Side-chain replacements in a nanobody designed against ribosomal protein bL17

The target was large ribosomal subunit protein bL17 from Methylacidiphilum infernorum: MRHQKRTHKLGRDTQHRSALIANLAKELIEHKRIKTTLIKAKALRPFAEKLITLAKKGTLHARRLVVRKIHSKKAARLLFKEIAPQMQGRIGGYVRIYKMGNRLSDGAKMALIEWTEGQVPVENQKAQKAE

The starting binder was a nanobody (VHH), numbered sequentially along its chain: QLQLVESGGGLVQPGGSLRLSCEASGFTVSSYAMAWYRQAPGKQRELVAFISRSGSIIYADSVKGRFTISRDNAKNTVYLQMNSLRPEDTAIYYCAKYSDSGGSVAEQYWGKGTPVTVSS

The two are predicted to dock like this:
Amino acid sequence: MRHQKRTHKLGRDTQHRSALIANLAKELIEHKRIKTTLIKAKALRPFAEKLITLAKKGTLHARRLVVRKIHSKKAARLLFKEIAPQMQGRIGGYVRIYKMGNRLSDGAKMALIEWTEGQVPVENQKAQKAE
Amino acid sequence: QLQLVESGGGLVQPGGSLRLSCEASGFTVSSYAMAWYRQAPGKQRELVAFISRSGSIIYADSVKGRFTISRDNAKNTVYLQMNSLRPEDTAIYYCAKYSDSGGSVAEQYWGKGTPVTVSS
Repeated sequence: MRHQKRTHKLGRDTQHRSALIANLAKELIEHKRIKTTLIKAKALRPFAEKLITLAKKGTLHARRLVVRKIHSKKAARLLFKEIAPQMQGRIGGYVRIYKMGNRLSDGAKMALIEWTEGQVPVENQKAQKAE
Repeated sequence: QLQLVESGGGLVQPGGSLRLSCEASGFTVSSYAMAWYRQAPGKQRELVAFISRSGSIIYADSVKGRFTISRDNAKNTVYLQMNSLRPEDTAIYYCAKYSDSGGSVAEQYWGKGTPVTVSS
């Protein structure tokens, strides 16, 4: 069996991947910083920055789009009310990724991803692995 | 010129304590994320402690409750207080500065390292 022959499964892999990214975005919004693999952090970055771009518009339409993308009214409210306002003076670069070295169990390259602006430094004890 | 100079390493018995210092020059430690890493012989360098620009702190699970990272902005220095040391803490300890540039991923600039040996 060839592991590359997944044309039919691509739609399922894409939907699974989209759900994974949306869940990671919810965690980033709720906890302000999360630990995950470097690959997942890089995949999350453009998605998370798009959410900020929408939230900076501040419209009801943008809010509804965000709710559709992350499947959470609670996380969308946090994004619009608490995170995006702190980004109004910034153009791009809304998240920062730090290399954290390799996980011992499988050698995966780990990273921390956080919002670049914010006044909430106290979430470091609750940083989470999201894989 | 950027420099990170680690000091405070040495030989210590199990259960003992050490405080490592990382003096920075060429930049202000409060303006960057800083970290301590360690590397035992034959192993990959691993995170020990991380402190963000805003002061948020992360520890490796293996050192939580025993190690404390802090910084003294007046001395431009980052510390690692290591208590209840165990033989498995034996390693070369490295201070790291993260870049703040707008690249997609912040990368480490490493100090020279200070050796720590924990043995009876």

All structures and binding outcomes described here were computed, and none was measured in an experiment.

The first mutant, I58R/D100W, was inferior to the starting design by the score. In CDR2, R58 still lay against target L112, while W100 in CDR3 turned a marginal contact with target R96 into packing along R96, I97 and Y98. However, the binder shifted, losing hydrogen bonds from its S104 backbone to target R45 and from its A106 backbone to target K99. These losses may have outweighed the added packing.

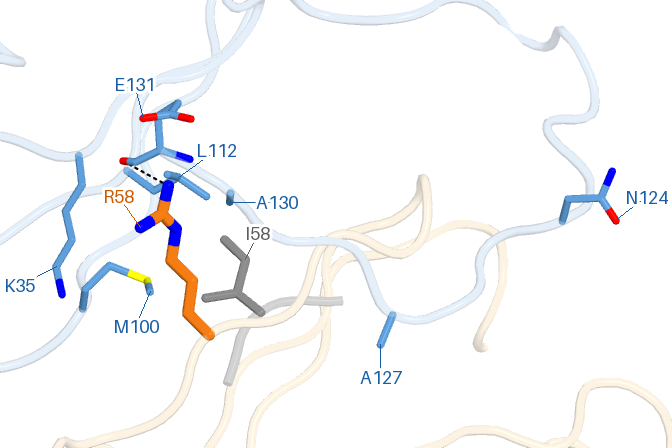
Binder I58R near target K35, M100 and L112, with the old side chain gray, the new one orange and target residues blue. Throughout, dashed lines are the polar contacts of just the one model drawn; the text goes by what most predictions agree on, which may be fewer bonds.

With R53D/Y98M, predicted binding was greatly reduced. Binder R53 in CDR2 had sat near the like charge of target R96, and binder Y98 in CDR3 had rested against target Y98 while hydrogen bonding to the K99 backbone. The mutant could not be placed reliably. Losing the tyrosine was a plausible cause, although the two replacements were not separated.

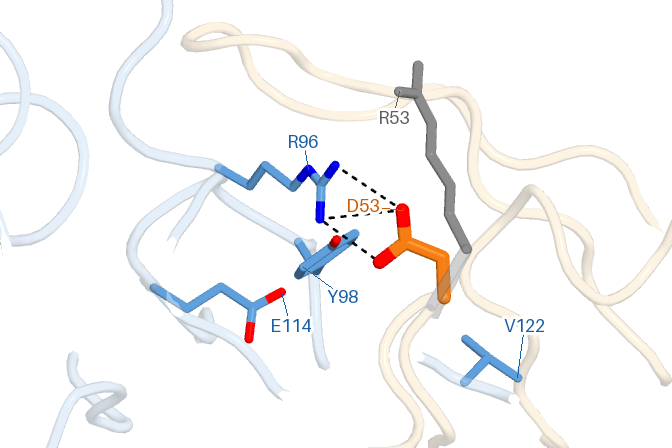
Binder R53D beside target R96, Y98 and E114.

S56R/A106I was far inferior by the score, and its binding geometry was uncertain. Binder S56 had hydrogen bonded to target R33, which an arginine might repel. Binder A106 had paired its backbone with those of target I97 and K99, an arrangement that a side chain branching close to the backbone might crowd.

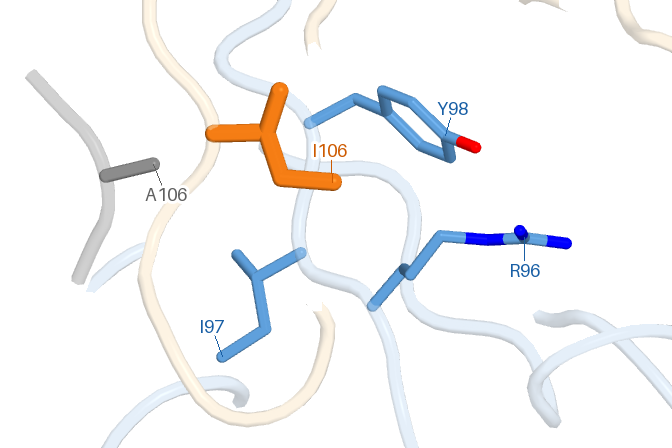
Binder A106I alongside target R96, I97 and Y98.

The single replacement R53Q left predicted binding essentially unchanged. Glutamine removed the like-charge pairing with target R96 and instead touched and hydrogen bonded to that residue. This apparently better chemistry brought no clear advantage, so the starting sequence remained the best design so far.

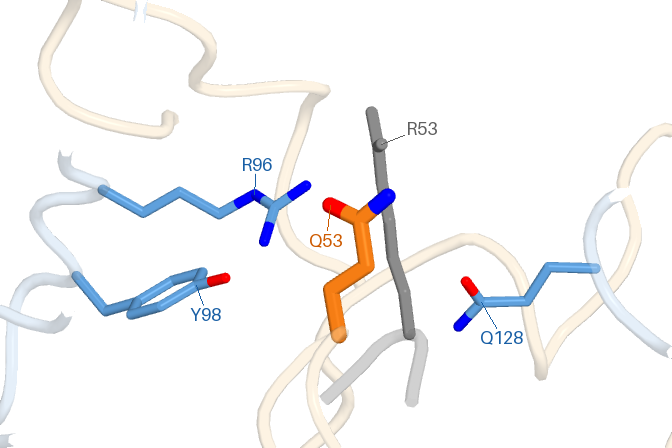
Binder R53Q with target R96, Y98 and Q128.

Predicted binding was sharply reduced for I58N/A106V, and no dependable complex emerged. Asparagine put a polar group where binder I58 had met the hydrophobic target L112. Valine, like the earlier isoleucine, put a β-branched residue at the backbone pairing with target I97 and K99. Either change could have been responsible.

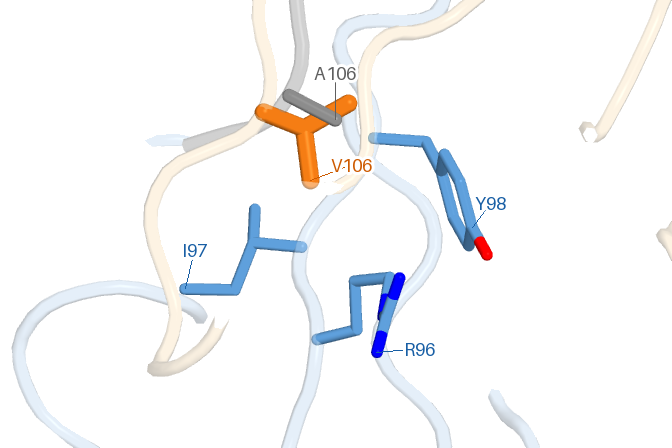
Binder A106V, overlaid on the earlier design's pose, with target R96, I97 and Y98.

The CDR3 mutant S104M/Q108I was about level with the starting design by the score. M104 only grazed target R45 and its surroundings, without the former hydrogen bond, and I108 gave up the glutamine's bond to the target K99 backbone. Binder A106 also lost its bond to K99. The contacts did not explain why these losses were tolerated.

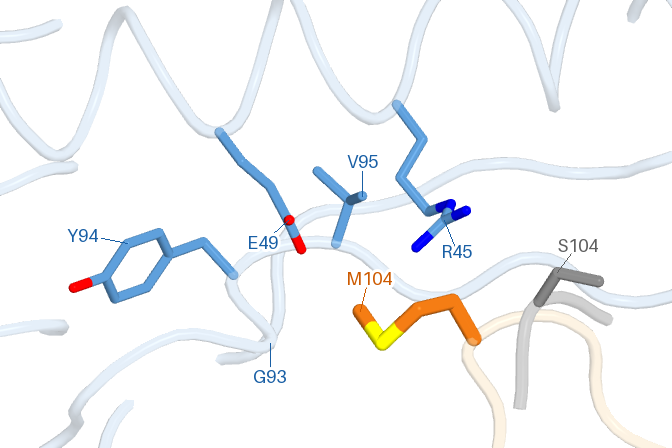
Binder S104M near target R45, E49 and V95, with the old binder overlaid on the new pose.

F50N, in CDR2, reduced predicted binding. The phenylalanine had covered a hydrophobic patch formed by target Y98, M100 and L112, whereas asparagine kept only L112 and hydrogen bonded to target R33. The binder moved, gaining a salt bridge from its D61 to target K35 but losing CDR3 contacts. The new polar interactions seemed a poor substitute for the ring.

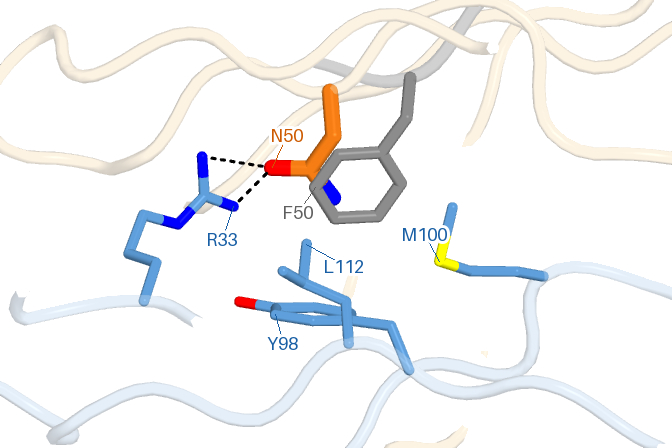
Binder F50N among target R33, Y98, M100 and L112.

The CDR1 replacement A33W proved inferior by the score. Alanine had contacted only target Y98, while tryptophan also reached R33, L112 and E114 and made hydrogen bonds. Yet the binder was displaced, and CDR3 lost contacts with target L38, R45 and K99. The large ring probably made room for itself at that loop's expense.

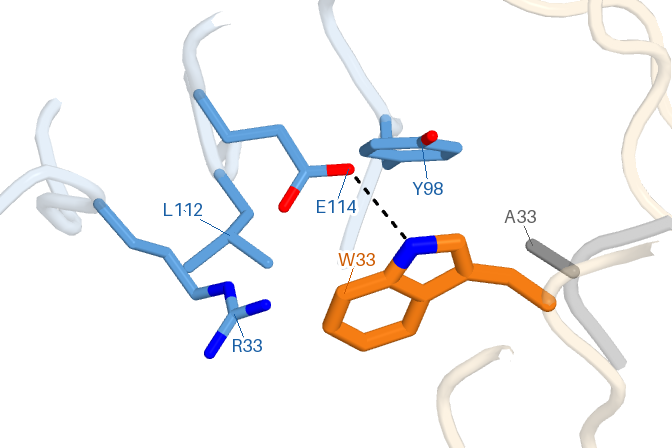
Binder A33W with target R33, Y98, L112 and E114.

For R53K, predicted binding was about the same as before. Lysine kept a positive charge close to target R96, just as arginine had. Together with the glutamine result, this suggested that the apparent repulsion mattered little.

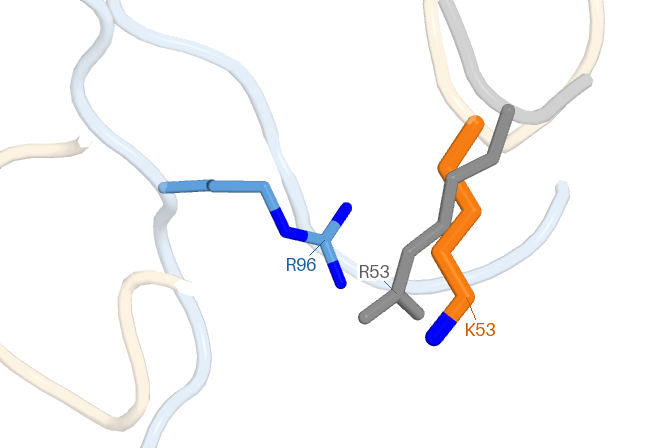
Binder R53K next to target R96.

S54G/S104G made no appreciable difference by the score. Binder position 54 remained peripheral, brushing the target around P121. G104 exchanged the hydrogen bond to target R45 for one to the I97 backbone, while binder G102 gained a bond to target R90 and binder V105 lost touch with target L38. These gains and losses may have balanced.

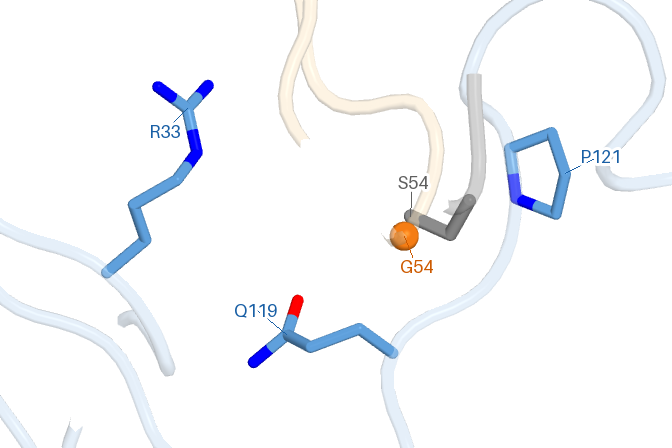
Binder S54G near target R33, Q119 and P121.

Predicted binding was reduced in the R53Y/E107W mutant. Y53 lay against target R96 and bonded to the E117 backbone, but W107 found no lasting contact where glutamate had formed a salt bridge with target K99. The binder also shifted and lost backbone hydrogen bonds at S104 and A106. Removal of the salt bridge may have contributed, but it was not tested alone.

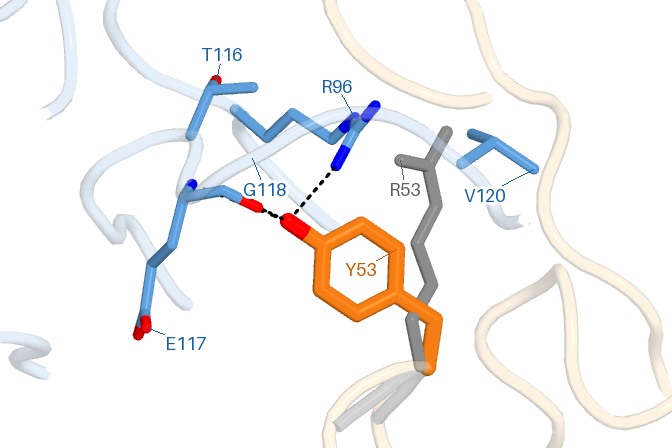
Binder R53Y near target R96, T116 and E117, with the old binder overlaid on the new pose.

By the score, S52Y/S104F was inferior to the starting design. Binder S52 had scarcely reached target E114, whereas tyrosine pressed against R33, Y98, L112 and E114. F104 made only glancing contacts and lost the bond to target R45. As with A33W, added bulk came with a shifted binder and fewer CDR3 contacts at target L38 and K99, which a new salt bridge from binder D100 to target R96 apparently did not offset.

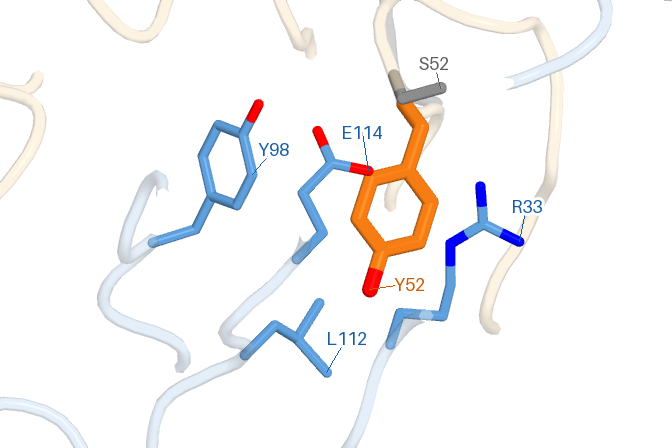
Binder S52Y with target R33, Y98, L112 and E114.

Shortening a CDR2 side chain through I57V left predicted binding roughly unchanged. Isoleucine had only skimmed target N124, and valine had no persistent partner, so there was probably little to lose. The binder moved, trading the bond between its A106 and target K99 for a salt bridge between its D100 and target R96.

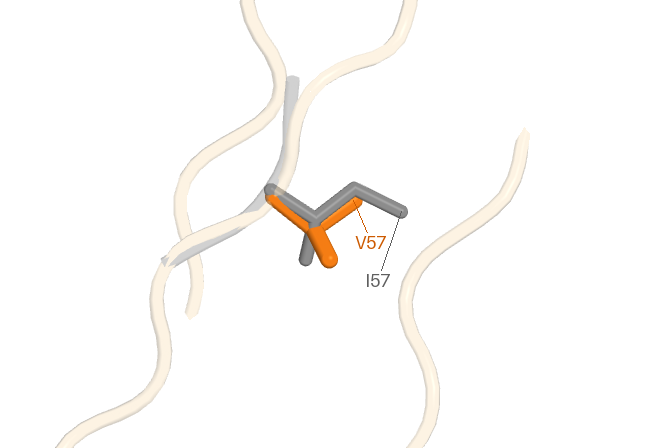
Binder I57V, with the old binder overlaid on the new pose and no target residue near enough to draw.

V105Y alone greatly reduced predicted binding. This CDR3 valine had nestled among target L38, K42, I97 and K99, where a helix lay beside a strand. No trustworthy arrangement was obtained with tyrosine, suggesting that the site accommodated a compact hydrophobic group but not a long aromatic one.

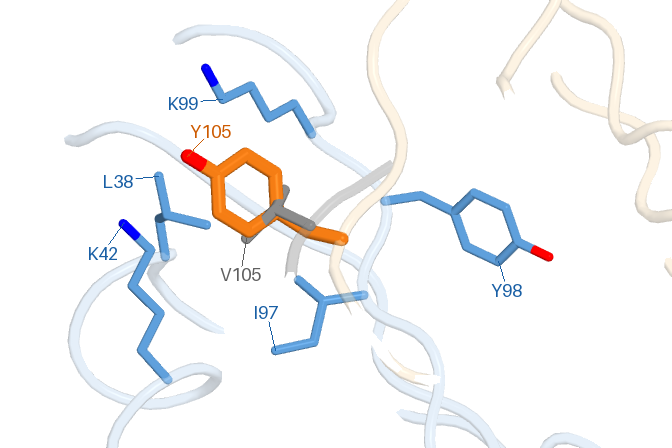
Binder V105Y, overlaid on the earlier design's pose, with target L38, K42, I97 and K99.

S104G/A106L was superior by the score and became the best design so far. G104 kept the backbone bond to target R45, and L106 preserved the pairing with target I97 and K99 while extending its side-chain contact from target Y98 to R96, although binder V105 lost target L38. Leucine branches farther from the backbone than isoleucine or valine, which may have let it add packing without crowding. It was not tested alone, however, and both replacements were carried forward.

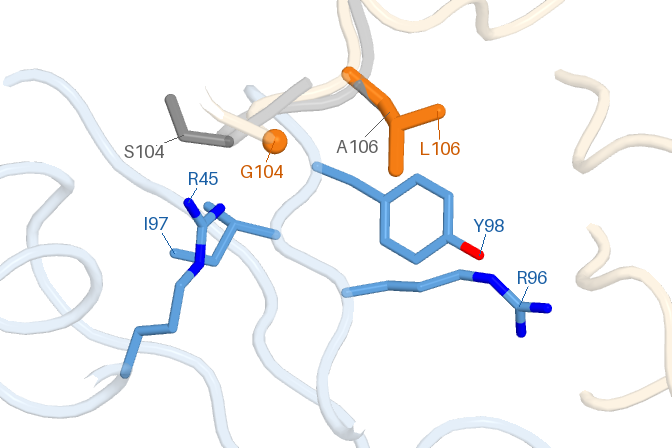
Binder S104G/A106L with target R45, R96, I97 and Y98.

Introduced into this new background, S56E/G104Y was far inferior by the score. E56 replaced a hydrogen bond to target R33 with a salt bridge, and Y104 leaned on target R45 and bonded to the I97 backbone. The backbone bonds from binder positions 103 and 104 to R45 disappeared, but the contacts did not readily account for so large a decline.

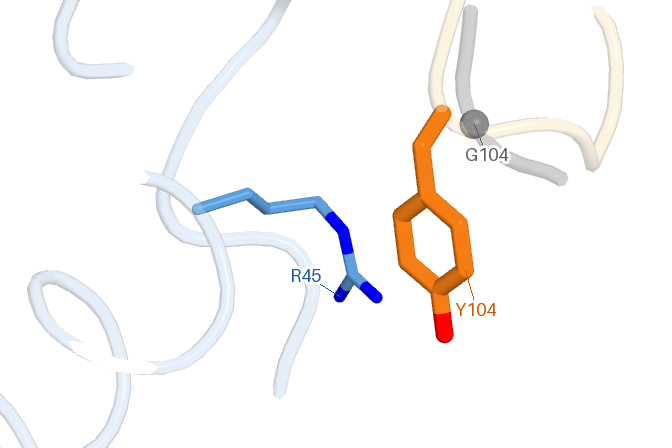
Binder G104Y beside target R45.

Adding S52N to the S104G/A106L design improved predicted binding. Serine had been at the limit of contact with target R33 and E114, whereas asparagine touched E114 and hydrogen bonded to it. Binder I58 also gained contact with target R33. The amide seemed long enough to reach the carboxylate without the bulk of the earlier tyrosine, and this mutant became the best design so far.

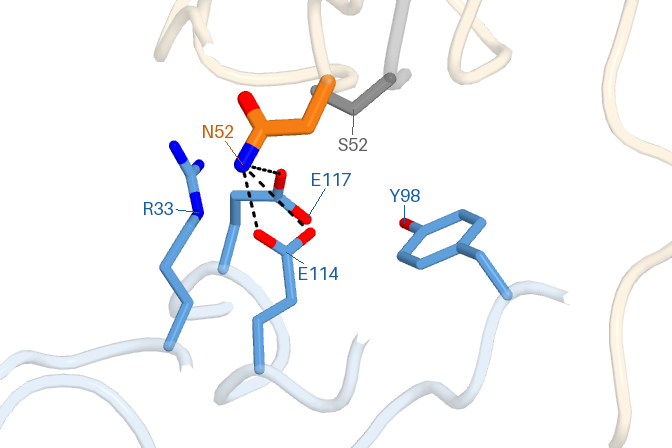
Binder S52N with target R33, Y98, E114 and E117.

I58L, made in the design carrying N52, was superior to it by the score and was kept. Leucine maintained the contact with target L112 and gave up the one with target R33. Its shape may have suited the hydrophobic surface better, but no added contact explained the gain.

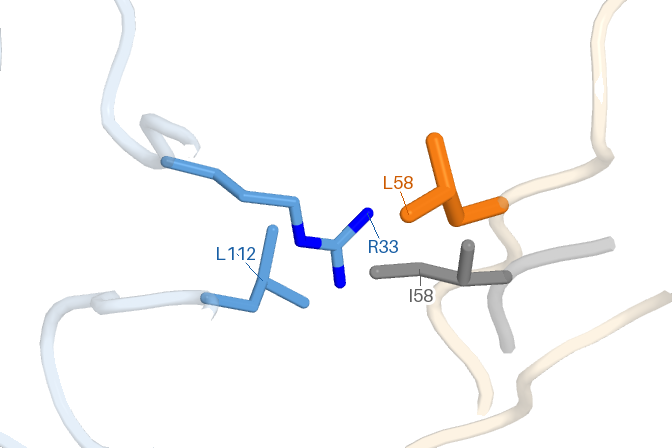
Binder I58L near target R33 and L112.

The best design overall carried S52N/I58L/S104G/A106L, had a confidently modelled interface and was far superior to the start by the score. Its sequence was: QLQLVESGGGLVQPGGSLRLSCEASGFTVSSYAMAWYRQAPGKQRELVAFINRSGSILYADSVKGRFTISRDNAKNTVYLQMNSLRPEDTAIYYCAKYSDSGGGVLEQYWGKGTPVTVSS

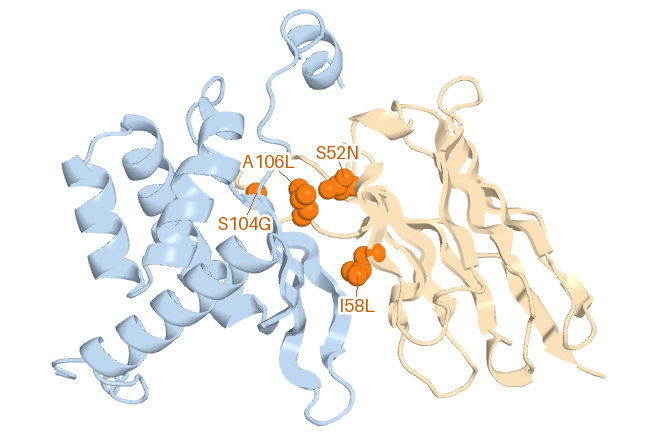
The whole final complex, with the target pale blue, the binder pale orange and the side chains that differ from the start as orange spheres.

Taken together, the predictions favored a binder whose CDR3 ran along the target strand from R96 to K99. Binder position 106 paired with the backbone of target I97 and K99, and the preferred designs had leucine there, lying on target R96 and Y98. Beside it, compact V105 fitted between helix and strand. The best design also retained binder Y98 against target Y98 and an acidic E107 opposite target K99, with glycine at position 104.

In CDR2, the predictions favored aromatic F50 over the patch of target Y98, M100 and L112, leucine at position 58 against L112, and a modest polar side chain, asparagine, at position 52 facing target E114. Nearby in CDR1, alanine was preferred to tryptophan at position 33. Binder positions 53, 54, 57 and 108 tolerated at least some replacements without a predicted benefit.

The clearest changes to avoid, according to the predictions, were large aromatic residues at binder positions 33 and 105 and a small polar residue at 50. Paired replacements cast less certain doubt on β-branching at 106, aromatic rings at 52 and 104, charge at 56, polar residues at 58, and removal of binder Y98 or E107. Extra contacts did not improve predicted binding when they came with a displaced binder, and the gains came from modest changes that preserved the backbone pairing with the target strand.